Mutating an antibody against a Bacteroidota thioredoxin family protein

The target was a thioredoxin family protein from Bacteroidota: MNWLELNSESELSEIEKISFAHPVVVFKHSTRCPVSVFAKKTFEREWKMPQDEFPVYLLDLLSFRSVSNAVAEKFNVIHQSPQLIVLQNGKVIYAESHEAISANDAAKAASATVS

The starting antibody Fv, with heavy (HC) and light (LC) chains each numbered sequentially: VH: QVQLQESGPGLVKPSETLSLTCTVSGGSISSTIKLWGWIRQPPGKGLEWIGSILSRGSTLYNPSLKSRVTISVDTSKNQFSLKMNSMTAADTAVYYCAREHYVYDTDDTEENYSYFKYWGQGTLVTVSS VL: QSALTQPPSVSGAPGQRVAISCTGSSANVGDGSYVHWYQQLPRTAPKLLIYGNSERPSGVPDRFSGSQSGTSASLVITGLQPEDEADYFCQSFDSILEMDVFGTGTKVTVL

Folding the sequences together gives this model.
């Protein structure tokens, strides 16, 4: 798994733009929480989508709290941690948190035709 | 109230595999996604985390034990289990099962952690010829 | 072994105050890493005493308190009672090792 790092609020406009060409994954992660470590390891094991067609971003929310808040505001998604978000056409098409995060469900959402 | 009880052999020969089961009562492993852990304590010594498992089967292990540890869940029996290969005298300990409770980050609070809220009574495992 | 260090023992007379330190590192105490405390009475399983640095679960007397500063945490027992004689362990999650870690343990003796 080759995570792209999401470290700056200025990256969010580019991520939105990319989402019009490819579904984009954003994983909000807390390095200090076992539940978040479990969720990240499970996602890494189960995610089978090509990364050149599905960019995957890791947001270290403890180091980049303002970026995490900006994601929630820009894409109109209630913050949770850990949280997996899939963006397509500038809109959230999948959002789940904690133990409900499912790589399979996220991949299904990303593979469906969305307007 | 959730209760946990360890069961398994109290004596294991060197090089053999330990197999322990934790039976959960007063709650369902399958009805709520939770972390379920194994912790051990050598006689007169401290506590060592062995590993934890989510109800969905995902695991996290102590890196020093990972090569010989397997934790699994049997939702039909409301149980989770520990297998530890290649036992030695250094593995003699009381083995506890436990359930972790989570505090989740909500409304940007940064409070995101877990702790062992419910513990089994423990079972002594002796590794001896 | 453990990445969290505690004094091996502390003692006090009934009614006195004792404090137990739990010393870790930037990987496991503070800055988003929370410390939890367990009481282990003789020949019993550990019991949750404090979680989230300072939160007391229902049924735990308010004479037990926890705090965290820098890379250390502290458990304080005021009004020490004979039934407080036990082993006490801190615990946290180490973000580098990606594992739960327990402190070395402290025996509290009531004189």

All structures and binding effects here were computed rather than measured.

The first candidate carried HC L54F, in CDR-H2, where the leucine lay against target F38. Modeling suggested that the binder retained about the same affinity. The phenylalanine also reached target V35 and E99, but the wider contact brought no evident benefit, and the starting sequence remained the working design.

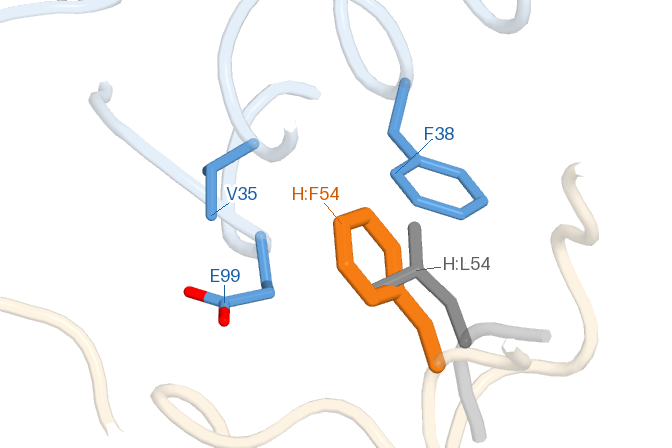
HC L54F beside target V35, F38 and E99, with the old side chain gray, the new one orange and target residues blue. In every panel, a dashed line is a polar contact in that particular model; the text follows the consensus of the predictions, so the two can differ.

Next came HC D105I and N112F in CDR-H3. D105 had hydrogen-bonded to target H79, while N112 touched target C33 and hydrogen-bonded to S81. Predicted binding was impaired, and the pair was dropped. I105 made no steady contact, and F112 packed against target C33, V35, S81 and P82. Added packing may not have repaid the lost hydrogen bonds, though neither mutation was tested alone.

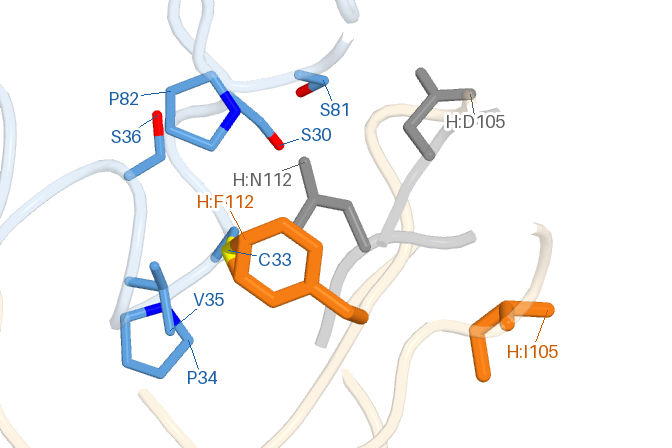
HC N112F and D105I with target C33, V35, S81, P82 and nearby residues.

HC Y102I and D105E changed the tyrosine resting on target V35 and the aspartate bonded to target H79. The computed result was parity with the working design, which stayed. I102 still covered V35. The longer E105 kept the H79 bond and formed a salt bridge with target R65, but HC E110 lost its own, so the charge pairing seemingly just changed hands.

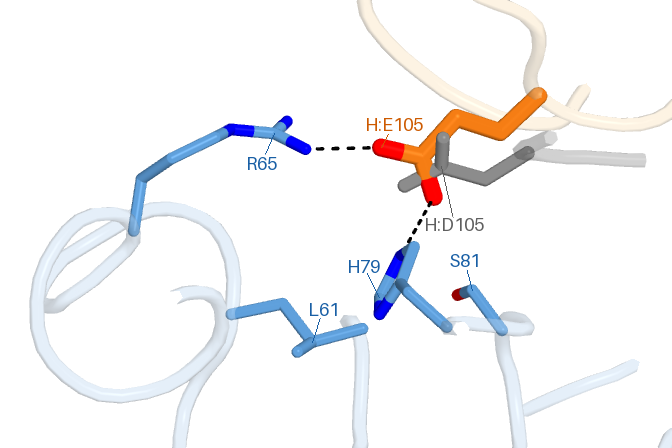
HC D105E with target L61, R65, H79 and S81.

HC L60F and Y104M replaced a CDR-H2 leucine lying across target V37, F38 and K41 and a CDR-H3 tyrosine against target H98. Modeling indicated little change in affinity, and neither was kept. M104 still met H98, while F60 touched only F38. Other binder residues traded places around F38, perhaps balancing gains and losses.

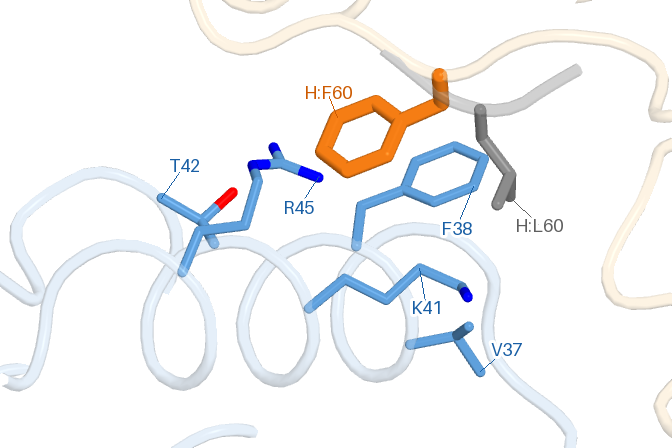
HC L60F with target V37, F38, K41, T42 and R45.

The following candidate combined HC T109N, at a threonine that grazed target R65, with HC N112Q, at the asparagine contacting target C33 and S81. Binding-wise, it was predicted to be essentially unchanged and was set aside. N109 found no steady partner. Q112 stayed against C33 and hydrogen-bonded to target S30 instead of S81, plausibly an even exchange.

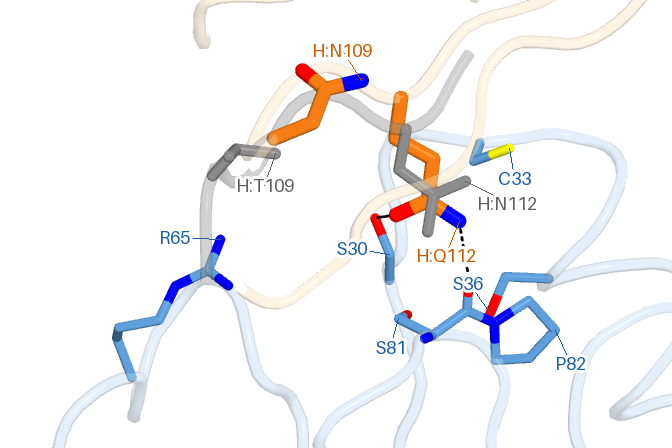
HC N112Q and T109N with target S30, C33, R65, S81 and nearby residues.

HC L54G removed the leucine on target F38, while LC F93T replaced a CDR-L3 ring spanning target R32, P34 and V37. The prediction was a loss relative to the working design, so both were discarded. G54 hardly reached F38, T93 retained only P34, and the salt bridge from HC E110 to target R65 disappeared. Reduced nonpolar coverage was a possible cause, but the mutations' shares could not be separated.

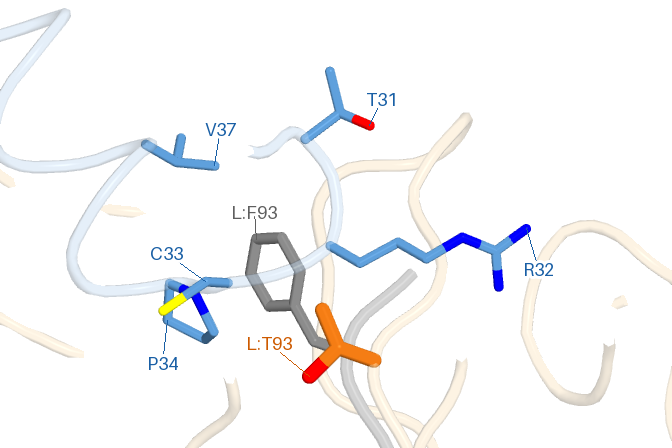
LC F93T with target T31, R32, C33, P34 and V37.

HC L54F, at the leucine on target F38, was then paired with LC G32Y, at a CDR-L1 glycine that only brushed target R32. Modeling suggested that the binder gained affinity, and this became the working design. F54 contacted target F38 and E99, and Y32 packed against target R32 and L62. Since L54F alone had been neutral, the tyrosine probably supplied the gain, its broad ring covering surface that glycine could not.

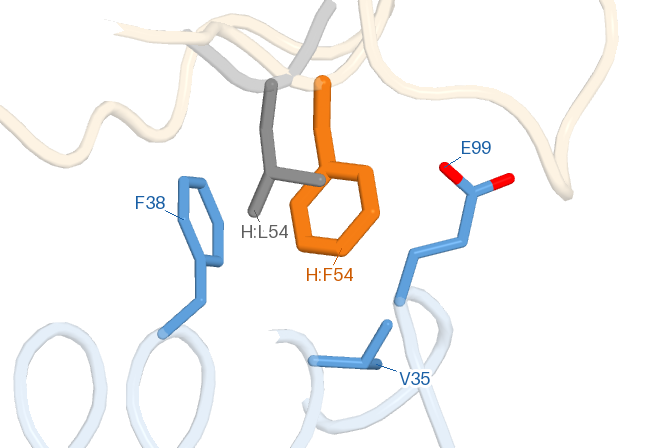
HC L54F with target V35, F38 and E99.

HC T32S and LC D31P altered a CDR-H1 threonine at the fringe of target E99 and a CDR-L1 aspartate salt-bridged to target R32. Predicted binding was about the same, and neither was adopted. S32 remained peripheral, and P31 gave up the salt bridge. A new hydrogen bond from HC Y102 to target E99 may have compensated, or the bridge may have contributed little.

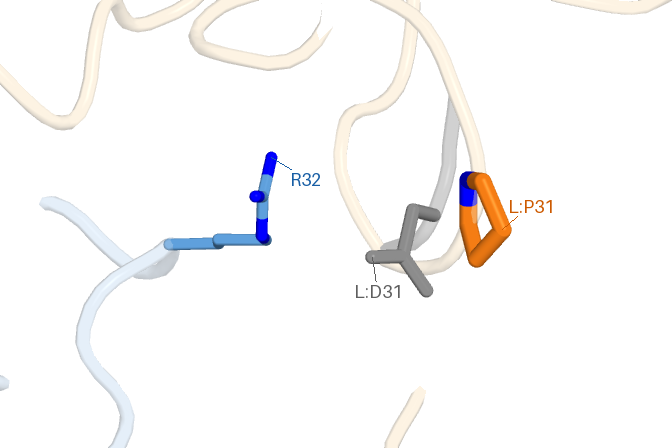
LC D31P with target R32.

HC S58G removed a CDR-H2 serine side chain that sat against target F38 and T42. The modeled result was on par with the working design, which was retained. Glycine only skimmed target F38, T42 and R45, suggesting that the serine's packing mattered little in this background.

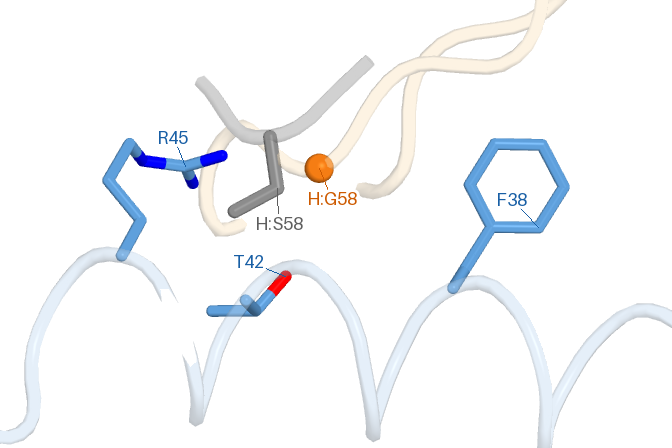
HC S58G with target F38, T42 and R45, the old binder laid onto the new pose.

LC G30I and S95N changed a CDR-L1 glycine that just reached target R32 and a CDR-L3 serine packed against it. Modeling suggested a large loss of affinity, and the candidate was dropped. I30 had no steady contact, N95 shifted to target T31, and CDR-H3 contacts rearranged. These changes did not readily explain so large a fall. A branched residue replacing flexible glycine might have strained CDR-L1, but that mutation was never isolated.

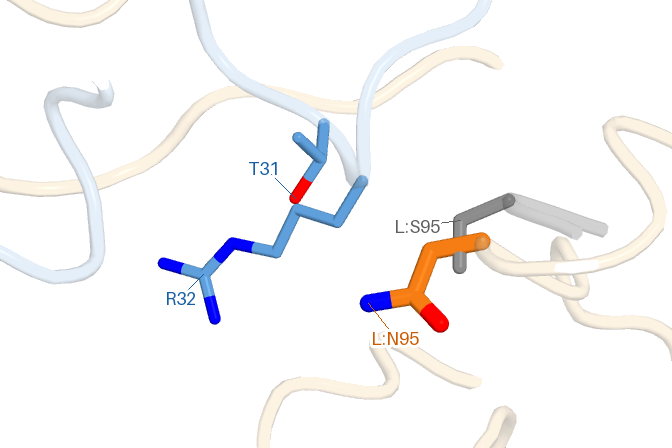
LC S95N with target T31 and R32.

HC F54S replaced the ring lying against target F38 and E99. Binding-wise, the variant was predicted to be improved, and it became the working design. The serine itself scarcely touched target F38 and T42. However, HC R56 now packed against T42, HC S58 hydrogen-bonded to target R45, and HC T106 met target Q80, although LC E98 lost its salt bridge to target K41. The smaller residue probably let CDR-H2 settle differently along the target helix. Glycine here had been tried only alongside LC F93T, so that earlier loss did not establish a need for bulk.

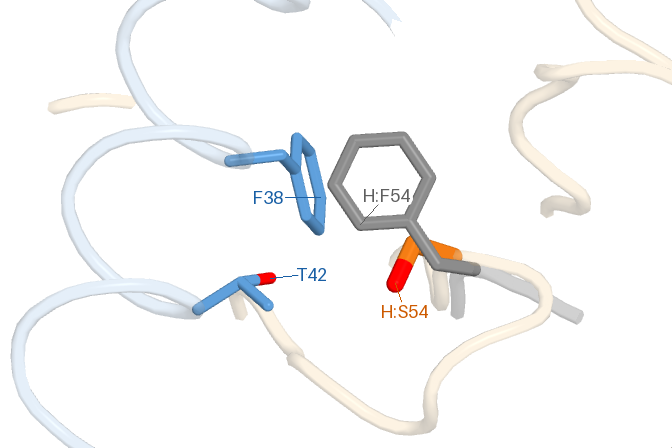
HC F54S with target F38 and T42, the old binder laid onto the new pose.

HC S58T and N112S came next. S58 had hydrogen-bonded to target T42 and R45, and N112 had touched target C33 and bonded to the side chain and backbone of S81. The computed outcome was roughly a tie, leaving the working design in place. T58 preserved the hydroxyl's bonds and added packing on target F38 and K41. S112 kept C33 but lost S81, so the effects may have canceled.

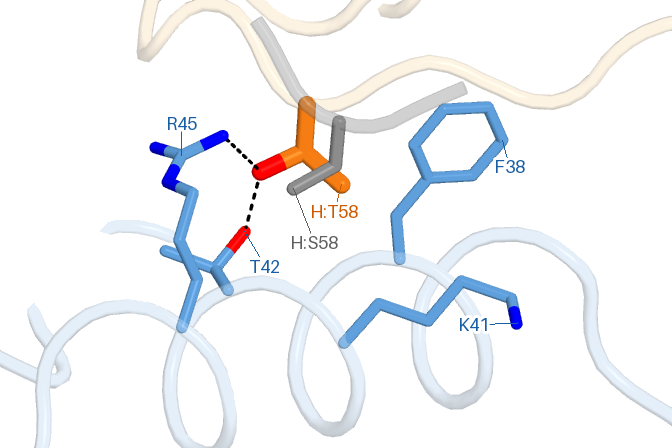
HC S58T with target F38, K41, T42 and R45.

HC S54F restored the ring where serine had grazed target F38 and T42. With it came HC E110Q, at a glutamate that packed against target L61 and L62 and hydrogen-bonded to H79 and S81. Modeling suggested that the binder lost affinity, and neither was kept. F54 lay on target V35 and F38, HC R56 lost its hold on target T42, R45 and E46, and Q110 touched only target R65. Undoing the previous gain could have accounted for the loss, leaving the cost of E110Q uncertain.

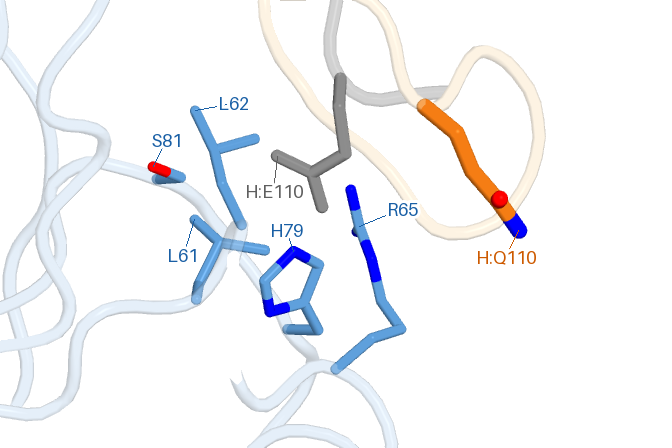
HC E110Q with target L61, L62, R65, H79 and S81.

HC K34R exchanged a CDR-H1 lysine that had no steady target contact. Predicted binding was essentially unchanged, and the lysine stayed. Arginine found no partner either, which likely explained the indifference.

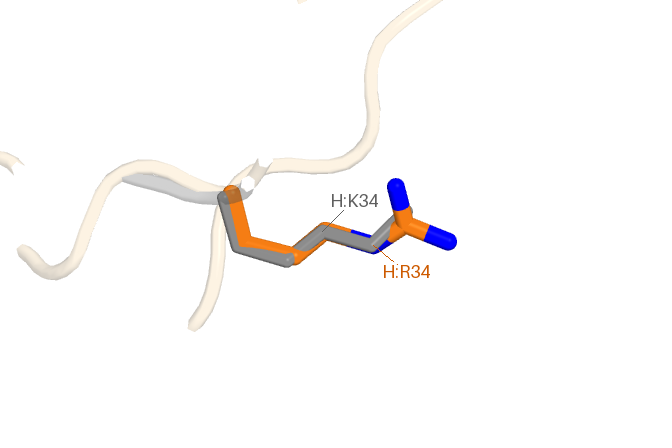
HC K34R, with no target residue close enough to be drawn.

The best design overall differed from the start by HC L54S and LC G32Y. It was predicted to bind better, with moderate confidence in the modeled interface.

Its sequence was: VH: QVQLQESGPGLVKPSETLSLTCTVSGGSISSTIKLWGWIRQPPGKGLEWIGSISSRGSTLYNPSLKSRVTISVDTSKNQFSLKMNSMTAADTAVYYCAREHYVYDTDDTEENYSYFKYWGQGTLVTVSS VL: QSALTQPPSVSGAPGQRVAISCTGSSANVGDYSYVHWYQQLPRTAPKLLIYGNSERPSGVPDRFSGSQSGTSASLVITGLQPEDEADYFCQSFDSILEMDVFGTGTKVTVL

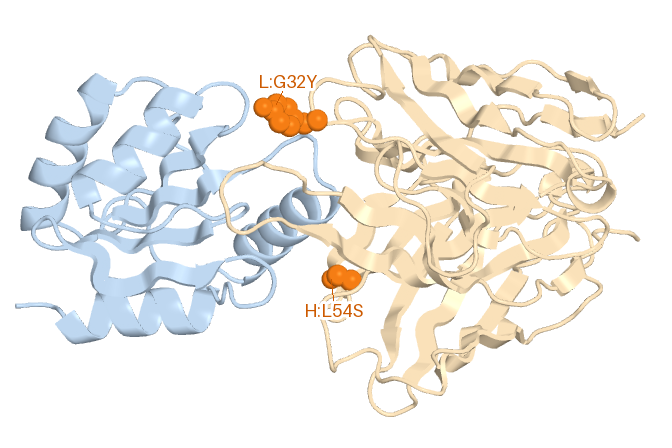
The final complex, with the target pale blue, the binder pale orange and side chains differing from the start as orange spheres.

Against this target, the predictions most clearly favored an aromatic residue at LC 32, where tyrosine covered target R32 and L62 and hydrogen-bonded to R65, and a small serine at HC 54. The latter apparently made room for HC R56 to form a salt bridge with target E46 and for the HC S58 hydroxyl to bond to target T42 and R45.

The rest of the modeled interface rested on nonpolar side chains (HC L35, L60 and Y102, and LC F93) over the target's P34, V35, V37 and F38 helix face, and on hydrogen-bonding ones (HC E110 and N112) at target H79 and S81. Several of these tolerated substitution. The predictions argued against restoring phenylalanine at HC 54 and, with the caveat that these were tested in pairs, against making HC 105 and 112 hydrophobic, shrinking LC F93, and above all enlarging LC G30 and S95 beside target R32.